Recognition of succinate dehydrogenase assembly factor 2 by an antibody Fv

The starting design was an antibody Fv set against a largely helical surface of succinate dehydrogenase assembly factor 2 from Rudaea sp., or possibly one domain of that protein. All structures and binding changes described here came from computation, not from laboratory measurement.

Target sequence: MRELDQLLGWWLDARYERAGTEAKAAFAELLEQPDPELWHWLQGHGAPSDVRWRAVIDEIRTRDHV

Starting design: VH: QVQLQQSGAELSKPGASVKMSCKASGYTFTDHYMHWIKQRPGQGLEWIGYIYPGSGDTEYNQNFKDKATLTADKSSSTAYMELSSLTSEDSAVYYCARRGSGLDYWGQGTTLTVSS VL: DIQLTQSPSSLAVSAGDNVTMSCKSSQSPPNKRLARLALAWYQQKPGQSPKLLIYWGSSRASGVPDRFTGSGSGTDFTLTISRVQVEDLAIYYCHQSLNGNTFGGGTKLEIK

Here is the predicted structure of the unmutated complex.
Amino acid sequence: MRELDQLLGWWLDARYERAGTEAKAAFAELLEQPDPELWHWLQGHGAPSDVRWRAVIDEIRTRDHV
Amino acid sequence: QVQLQQSGAELSKPGASVKMSCKASGYTFTDHYMHWIKQRPGQGLEWIGYIYPGSGDTEYNQNFKDKATLTADKSSSTAYMELSSLTSEDSAVYYCARRGSGLDYWGQGTTLTVSS
Amino acid sequence: DIQLTQSPSSLAVSAGDNVTMSCKSSQSPPNKRLARLALAWYQQKPGQSPKLLIYWGSSRASGVPDRFTGSGSGTDFTLTISRVQVEDLAIYYCHQSLNGNTFGGGTKLEIK
């Protein structure tokens, strides 16, 4: 899904290499989730129960705005 | 326009050190990793390391930990690489490259020749 | 300690041919999407700096013609060039940034 690549690729390109071990693990786990779930969360529809996943999703959703 | 302008060619003797520069313009210097890549004549690309100018954090290829030192000057938007204890194996073109989605902008390269 | 093995090391084709080259990772990734997003392809023409062709495994960089196609996932990635042109003479490198940073050894494309 091209739209997911834009969102997830941003975090990889801008955050991943310097991220702490916990955030790296959370991102890798998120990318294992089904595309419909990822898309819904990234569009602001619902939220994952994992607090670490939620933090990553929130950062992606606010990437272009302060 | 994103540009990476590298310093000019270097001629050095074995055992010396050299410091080369990569001046960035056209983007926020502190928001992108800067990578350094070595290419010996007729050889492939070899990753040296990166610096994140916003924090000064670095990571190095194990093969370059005792060879290369990466620094950045935020006020001049310039990344630097110092190579120490030069040998003929250090004769190469050295590139800086910005990380965007991939290494999207590359400098023109700095040629280093180490001769006795 | 990830190695990227590119094959073939060189090939020669006629203008107008389609070509395919391979990049294989030595390490099975824990996450196939992450491995793909961390995979890029570069073109280096004689005497020039490398140029980004493909990022995220399959996305073309700005100004790259649509005859360049990146594909694959997991450990196996492919660059395809349709209707090869004389100006495509170059060495092509893959690169991964998931676990450290590694370039492949390159594939040299020559035009007969």

Residues are numbered sequentially along each chain, not by an antibody convention. The heavy-chain loops met the target's charged D13, E17 and R18. Light-chain CDR-L1 lay across target L8, Y16, F27, A28 and L31 and reached the acids D5 and D35, while CDR-L2 rested on the helix around target G9. Each candidate was made from, and compared with, the best design so far, called the baseline.

The first candidate carried light-chain S59T, in CDR-L2, where the serine had no lasting contact with the target. The variant was predicted to associate about as readily as the baseline and was not kept. Threonine made no steady contact either, so its added methyl group presumably had nothing to act on.

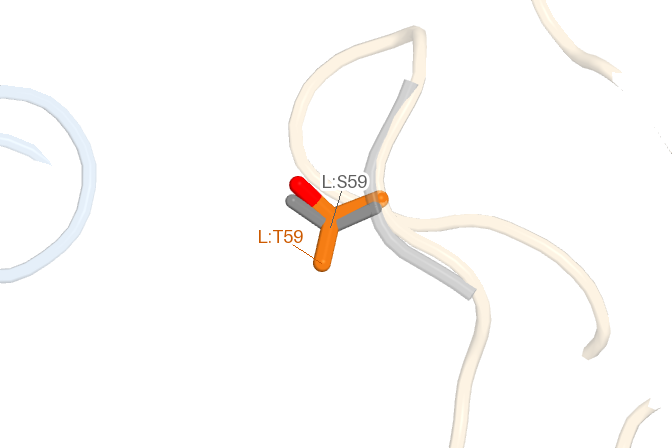
Light-chain S59T, with no target residue near enough to draw; in the close-ups the old side chain is gray, the new one orange and target residues blue. The close-ups each come from a single predicted structure, whose polar contacts are dashed; the text goes by what most predictions agree on, which may be fewer bonds.

Heavy-chain Y52D altered a CDR-H2 tyrosine that had packed against target R18. The mutation was predicted to improve binding, and this candidate became the baseline. The aspartate formed a salt bridge with R18, while light-chain W56 gained packing on target D13 and light-chain N31 lost its packing on target L31. An aromatic ring can lie favorably against arginine, but a complementary charge appeared to serve better here.

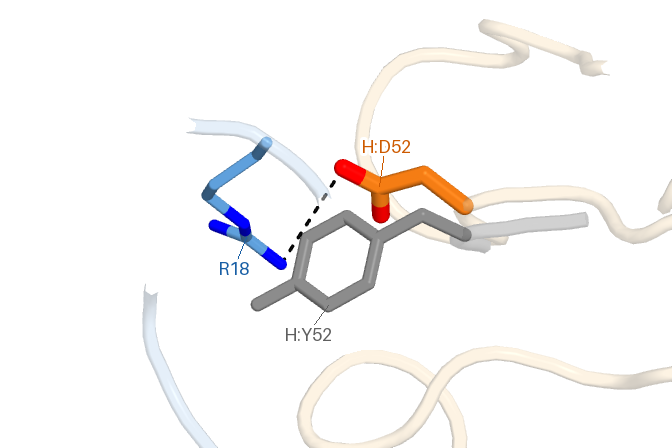
Heavy-chain Y52D beside target R18.

In CDR-L1, light-chain R33 packed on target L8 and L31, hydrogen-bonded to the L31 backbone and formed a salt bridge with D35. With R33K in the binder, the complex was expected to be about as stable as before, and the arginine stayed. Lysine gave up L8 and the backbone bond but kept the L31 packing and the salt bridge, and heavy-chain T30 gained a backbone hydrogen bond to target R18. A long, positive side chain seemed sufficient.

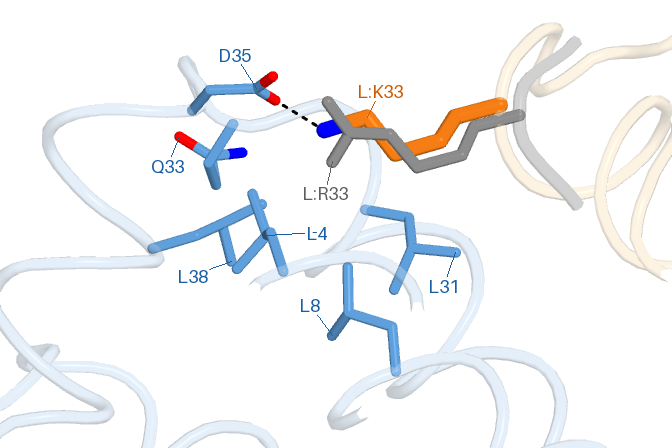
Light-chain R33K among target L8, L31, Q33, D35 and L38.

The next mutation, light-chain W56H, replaced the CDR-L2 tryptophan that covered target D5, Q6, G9 and D13 and donated a hydrogen bond to D13. In the model, this variant associated roughly as readily as the baseline, and it was set aside. Histidine no longer reached D5 or Q6, but it still packed on G9 and D13 and preserved the hydrogen bond. Glycine leaves a helix surface open to a flat ring, and the smaller ring apparently did the essential work.

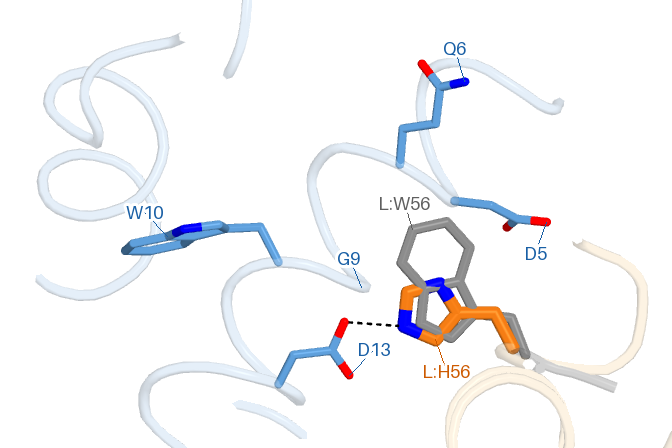
Light-chain W56H against target D5, Q6, G9, W10 and D13.

Heavy-chain R99, in CDR-H3, formed salt bridges with target D13 and E17, a turn apart on one helix. Its mutation R99V was computed to worsen binding greatly and was discarded. Valine only grazed E17, and a new hydrogen bond from heavy-chain Y33 to the target R18 backbone did not make up the difference. The short, nonpolar side chain probably left the acids without a countercharge.

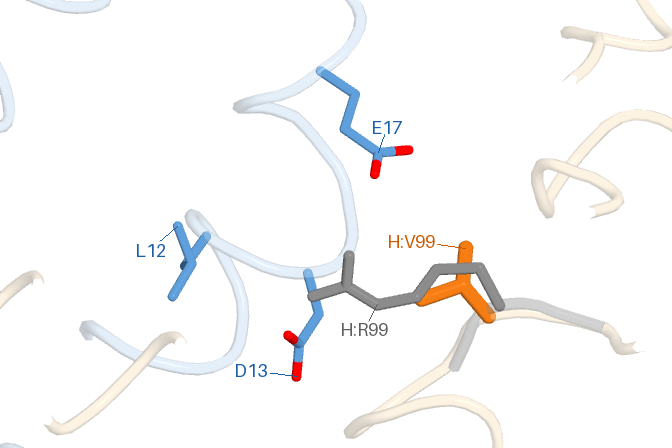
Heavy-chain R99V near target L12, D13 and E17.

Light-chain L37N exchanged a CDR-L1 leucine, packed against target D5 and L8, for an amide of similar size. Once the binder acquired it, the modelled complex was far less stable, so leucine was retained. The asparagine could not be placed with confidence, which left its contacts unknown. One plausible reading is that a polar group was poorly suited to the nonpolar surface around L8.

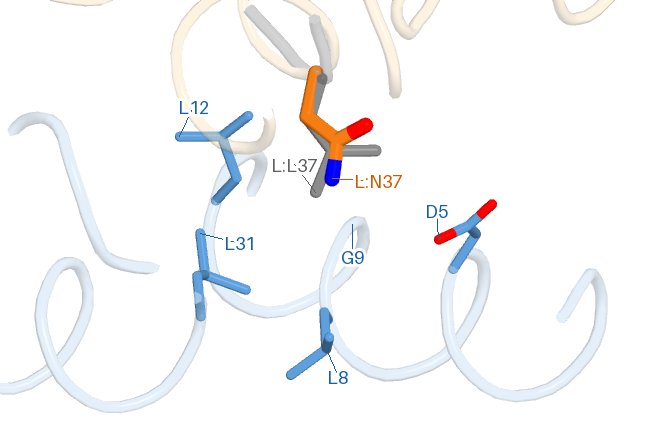
Light-chain L37N with target D5, L8, G9, L12 and L31.

Light-chain L34, in the same loop, nestled among target L12, Y16, F27, A28 and L31. The L34Y variant was predicted to associate far less readily than the baseline and was dropped. Tyrosine kept only the contact with L31, a residue that light-chain N31 now also packed on and bound through its backbone. The hydrophobic hollow that held leucine was probably too confined for a longer, rigid ring with a polar tip.

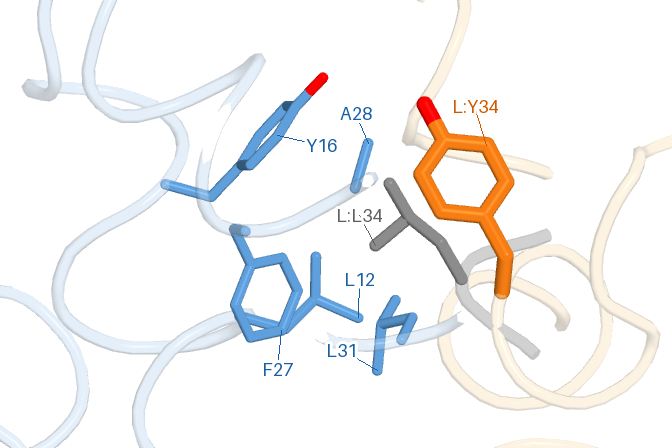
Light-chain L34Y among target L12, Y16, F27, A28 and L31.

Another candidate carried light-chain N31D, at a CDR-L1 asparagine that packed on target A28 and hydrogen-bonded to its backbone. This mutation was expected to weaken binding and was not adopted. The aspartate lay against target L31 and E32 instead, close to the negative charge of E32, and light-chain L34 lost contact with target Y16. Aspartate lacks the amide's hydrogen-bond donor, so both the missing bond and charge repulsion may have contributed.

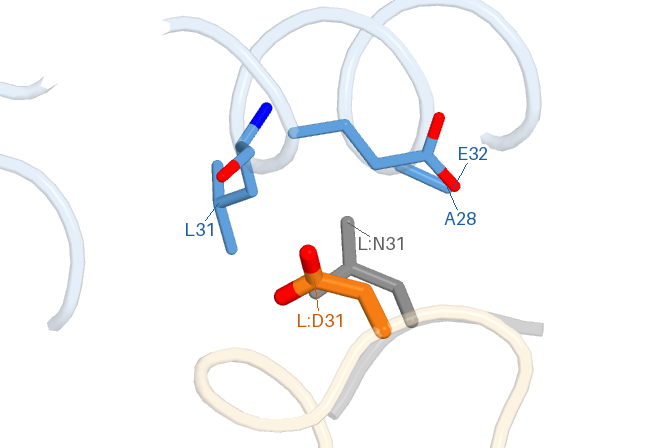
Light-chain N31D beside target A28, L31 and E32.

Light-chain R33N returned to the arginine that spanned target L8, L31 and D35. With this mutation the computed complex was less stable, and the baseline stood. Asparagine merely brushed L31 and made no salt bridge. Set beside the tolerated lysine, the result suggested a need for reach and positive charge, although the two were lost together and could not be weighed separately.

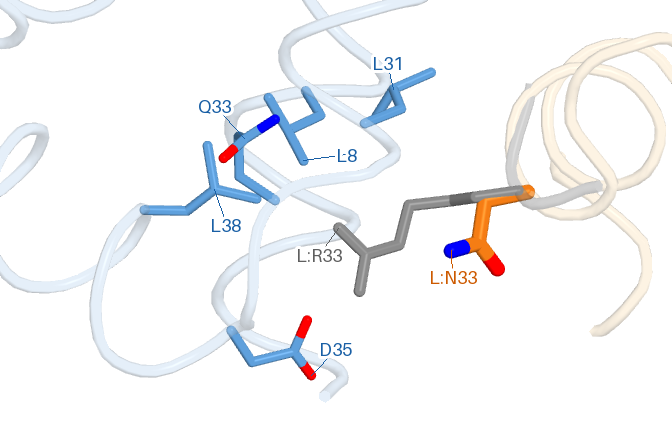
Light-chain R33N with target L8, L31, Q33, D35 and L38.

Heavy-chain R99Y put an aromatic ring in place of the arginine paired with target D13 and E17. The variant was modelled as associating much less readily than the baseline and was rejected. Tyrosine scarcely met D13. Elsewhere, heavy-chain T30 gained its backbone bond to target R18, and light-chain L34 lost target A28. Bulk and a hydroxyl group were apparently no substitute for charge.

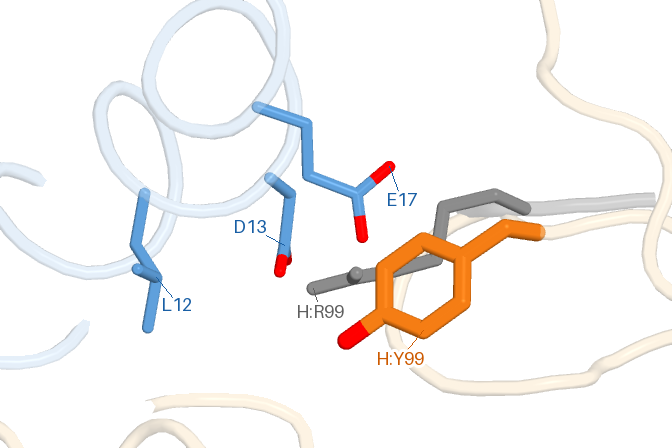
Heavy-chain R99Y near target L12, D13 and E17.

Heavy-chain R99M offered the same acids a flexible, unbranched side chain closer to arginine in shape. It was predicted to impair binding severely, and arginine remained. Methionine found no stable contact with the target, though light-chain N31 picked up packing on target L31. Valine, tyrosine and methionine differ widely in form but are all neutral, which pointed to the lost positive charge as the common cause.

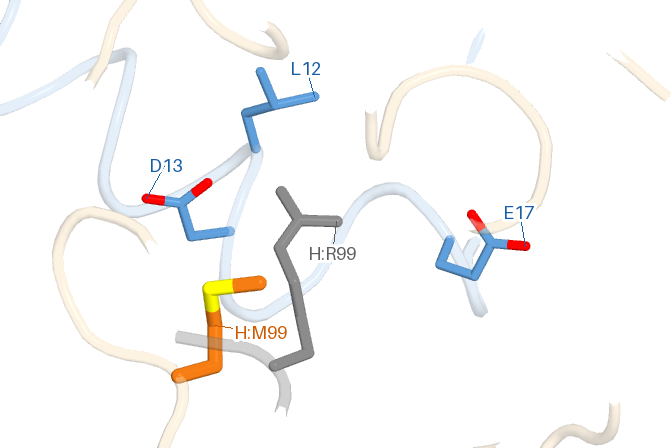
Heavy-chain R99M near target L12, D13 and E17.

In CDR-L3, light-chain L98 packed against target Y16. Given L98F, the complex was expected to remain about as stable, and the mutation was not carried forward. The packing gave way to a backbone hydrogen bond with Y16. Heavy-chain Y33 also bonded to the target R18 backbone, while light-chain L34 lost target A28. These shifts may have offset one another, or the leucine's packing may have mattered little.

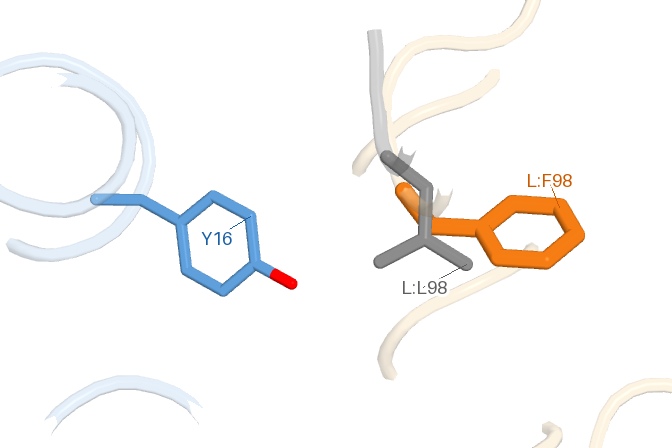
Light-chain L98F beside target Y16.

Light-chain W56S removed the ring that lay over target D5, Q6, G9 and D13 and hydrogen-bonded to D13. This variant was predicted to associate far less readily than the baseline and was abandoned. Serine was left with a glancing contact at G9. Light-chain R33, L37 and A38 made new contacts with target D5, G9 and L12, respectively, without rescuing it. Since histidine had been tolerated, the position seemed to need a ring that could cover G9 and reach D13.

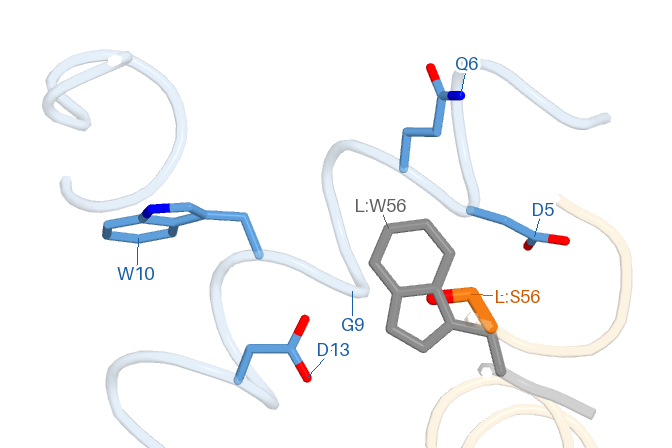
Light-chain W56S against target D5, Q6, G9, W10 and D13.

Light-chain R36D reversed the charge of a CDR-L1 arginine that formed a salt bridge with target D5. The calculation indicated a large loss of binding, and the baseline was unchanged. The aspartate held no contact with the target. Heavy-chain Y33 gained a bond to the target R18 backbone, but heavy-chain Y50 lost target E17, heavy-chain D52 lost its R18 salt bridge, and light-chain L34 lost target A28. Turning attraction into likely repulsion may have unsettled the seating of the whole Fv.

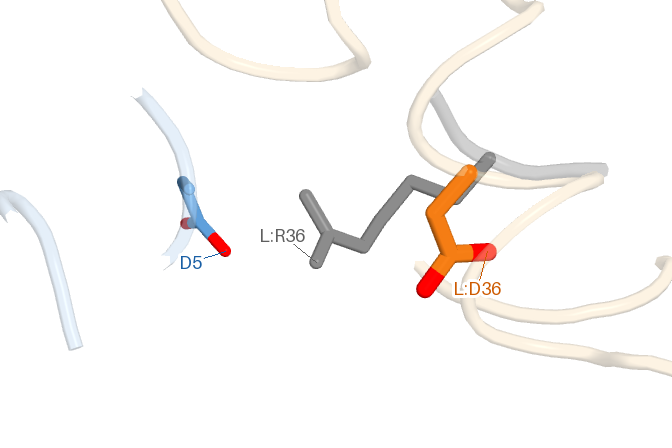
Light-chain R36D near target D5.

Heavy-chain Y33S shortened a CDR-H1 tyrosine that packed on target E17 and R18. With serine in place, the complex was predicted to be more stable, and this candidate became the baseline, carrying heavy-chain Y33S/Y52D. The serine hydrogen-bonded to E17, and heavy-chain T30 gained a backbone bond to R18. A small hydroxyl side chain may have suited this charged surface better than a bulky ring. Heavy-chain R99 gave up its salt bridge with E17, suggesting that its pairing with target D13 could suffice.

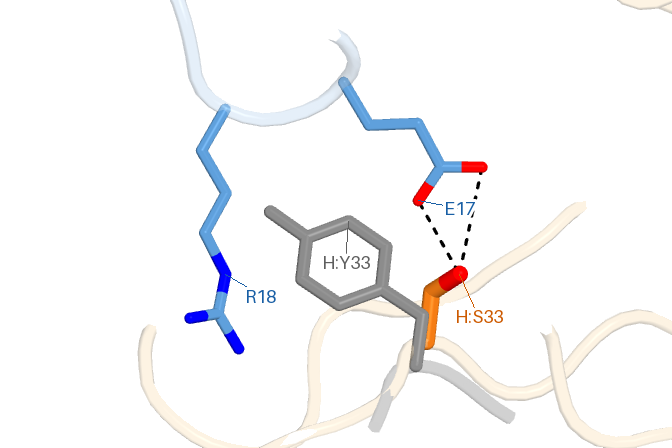
Heavy-chain Y33S beside target E17 and R18.

Heavy-chain D52N neutralized the aspartate that now both packed on target R18 and formed a salt bridge with it. The variant was computed to associate less readily than the baseline, so aspartate was kept. Asparagine preserved the packing but not the salt bridge. Heavy-chain R99 regained target E17, while light-chain R33 lost its bond to the target L31 backbone and light-chain L34 lost target A28. Because the side chains are nearly alike in size, the comparison supported charge as the source of aspartate's advantage.

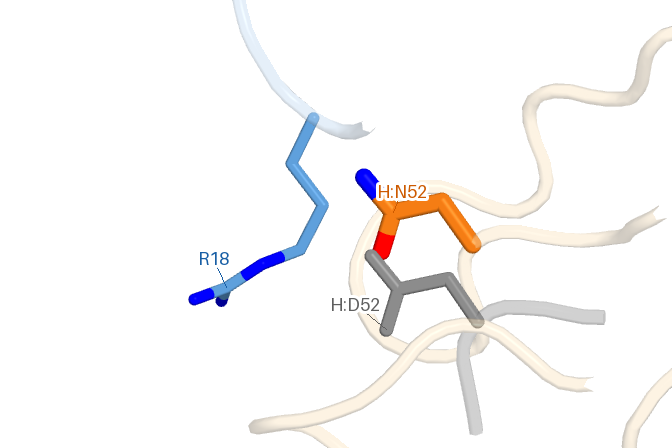
Heavy-chain D52N beside target R18.

Heavy-chain Y50R replaced a CDR-H2 tyrosine that packed against target E17. The mutation was predicted to leave binding essentially unchanged and was not retained. Arginine kept the packing and added a salt bridge with E17, so the contacts alone did not explain the absence of a gain. The cost of stripping water from the charged groups may have cancelled their attraction.

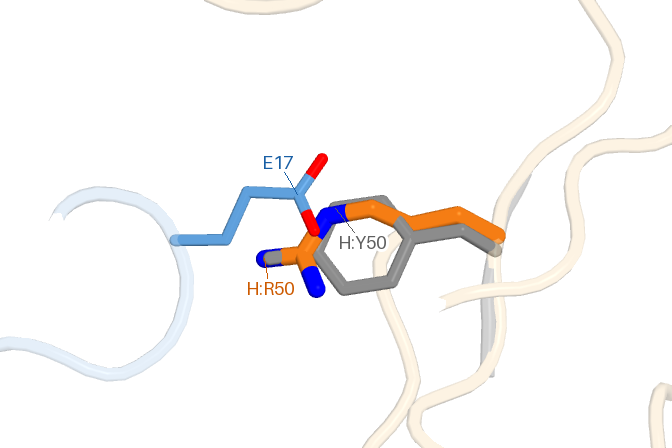
Heavy-chain Y50R beside target E17.

The best design overall was therefore the one carrying heavy-chain Y33S/Y52D. It was predicted to bind far better than the starting design, with a confidently modelled interface in which heavy-chain H35 also hydrogen-bonded to target E17.

Final design: VH: QVQLQQSGAELSKPGASVKMSCKASGYTFTDHSMHWIKQRPGQGLEWIGYIDPGSGDTEYNQNFKDKATLTADKSSSTAYMELSSLTSEDSAVYYCARRGSGLDYWGQGTTLTVSS VL: DIQLTQSPSSLAVSAGDNVTMSCKSSQSPPNKRLARLALAWYQQKPGQSPKLLIYWGSSRASGVPDRFTGSGSGTDFTLTISRVQVEDLAIYYCHQSLNGNTFGGGTKLEIK

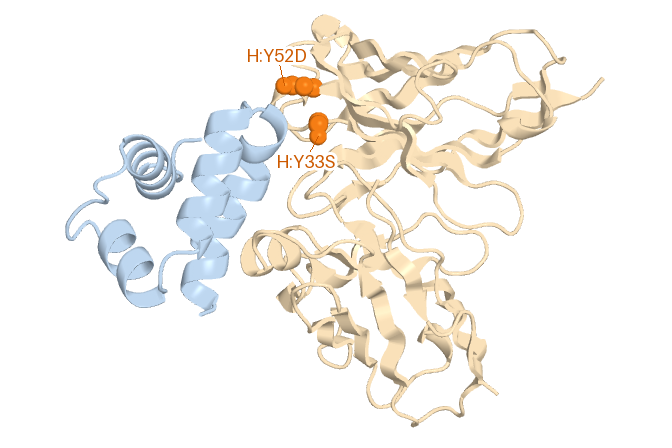
The whole final complex, with the target pale blue, the binder pale orange and the side chains changed from the start, heavy-chain Y33S/Y52D, as orange spheres.

Taken together, the predictions favored a binder that matched this target's charges around a closely fitted hydrophobic patch. On the heavy-chain side, they favored arginine at 99 facing target D13, aspartate at 52 facing target R18, and a small hydrogen-bonding residue at 33 facing target E17. On the light-chain side, they favored arginine at 36 for target D5, arginine or lysine at 33 for target D35, and a neutral amide at 31 for the target A28 backbone. Leucines at light-chain 34 and 37 suited the nonpolar surface of target L8, F27, A28 and L31, and a hydrogen-bond-donating ring at light-chain 56 suited target G9 and D13.

The substitutions tried at light-chain 59 and 98 and heavy-chain 50 made little predicted difference. The models argued against neutralizing the favored charges, placing acids near target D5 or E32, enlarging light-chain 34 to tyrosine, making light-chain 37 polar, or stripping the ring from light-chain 56.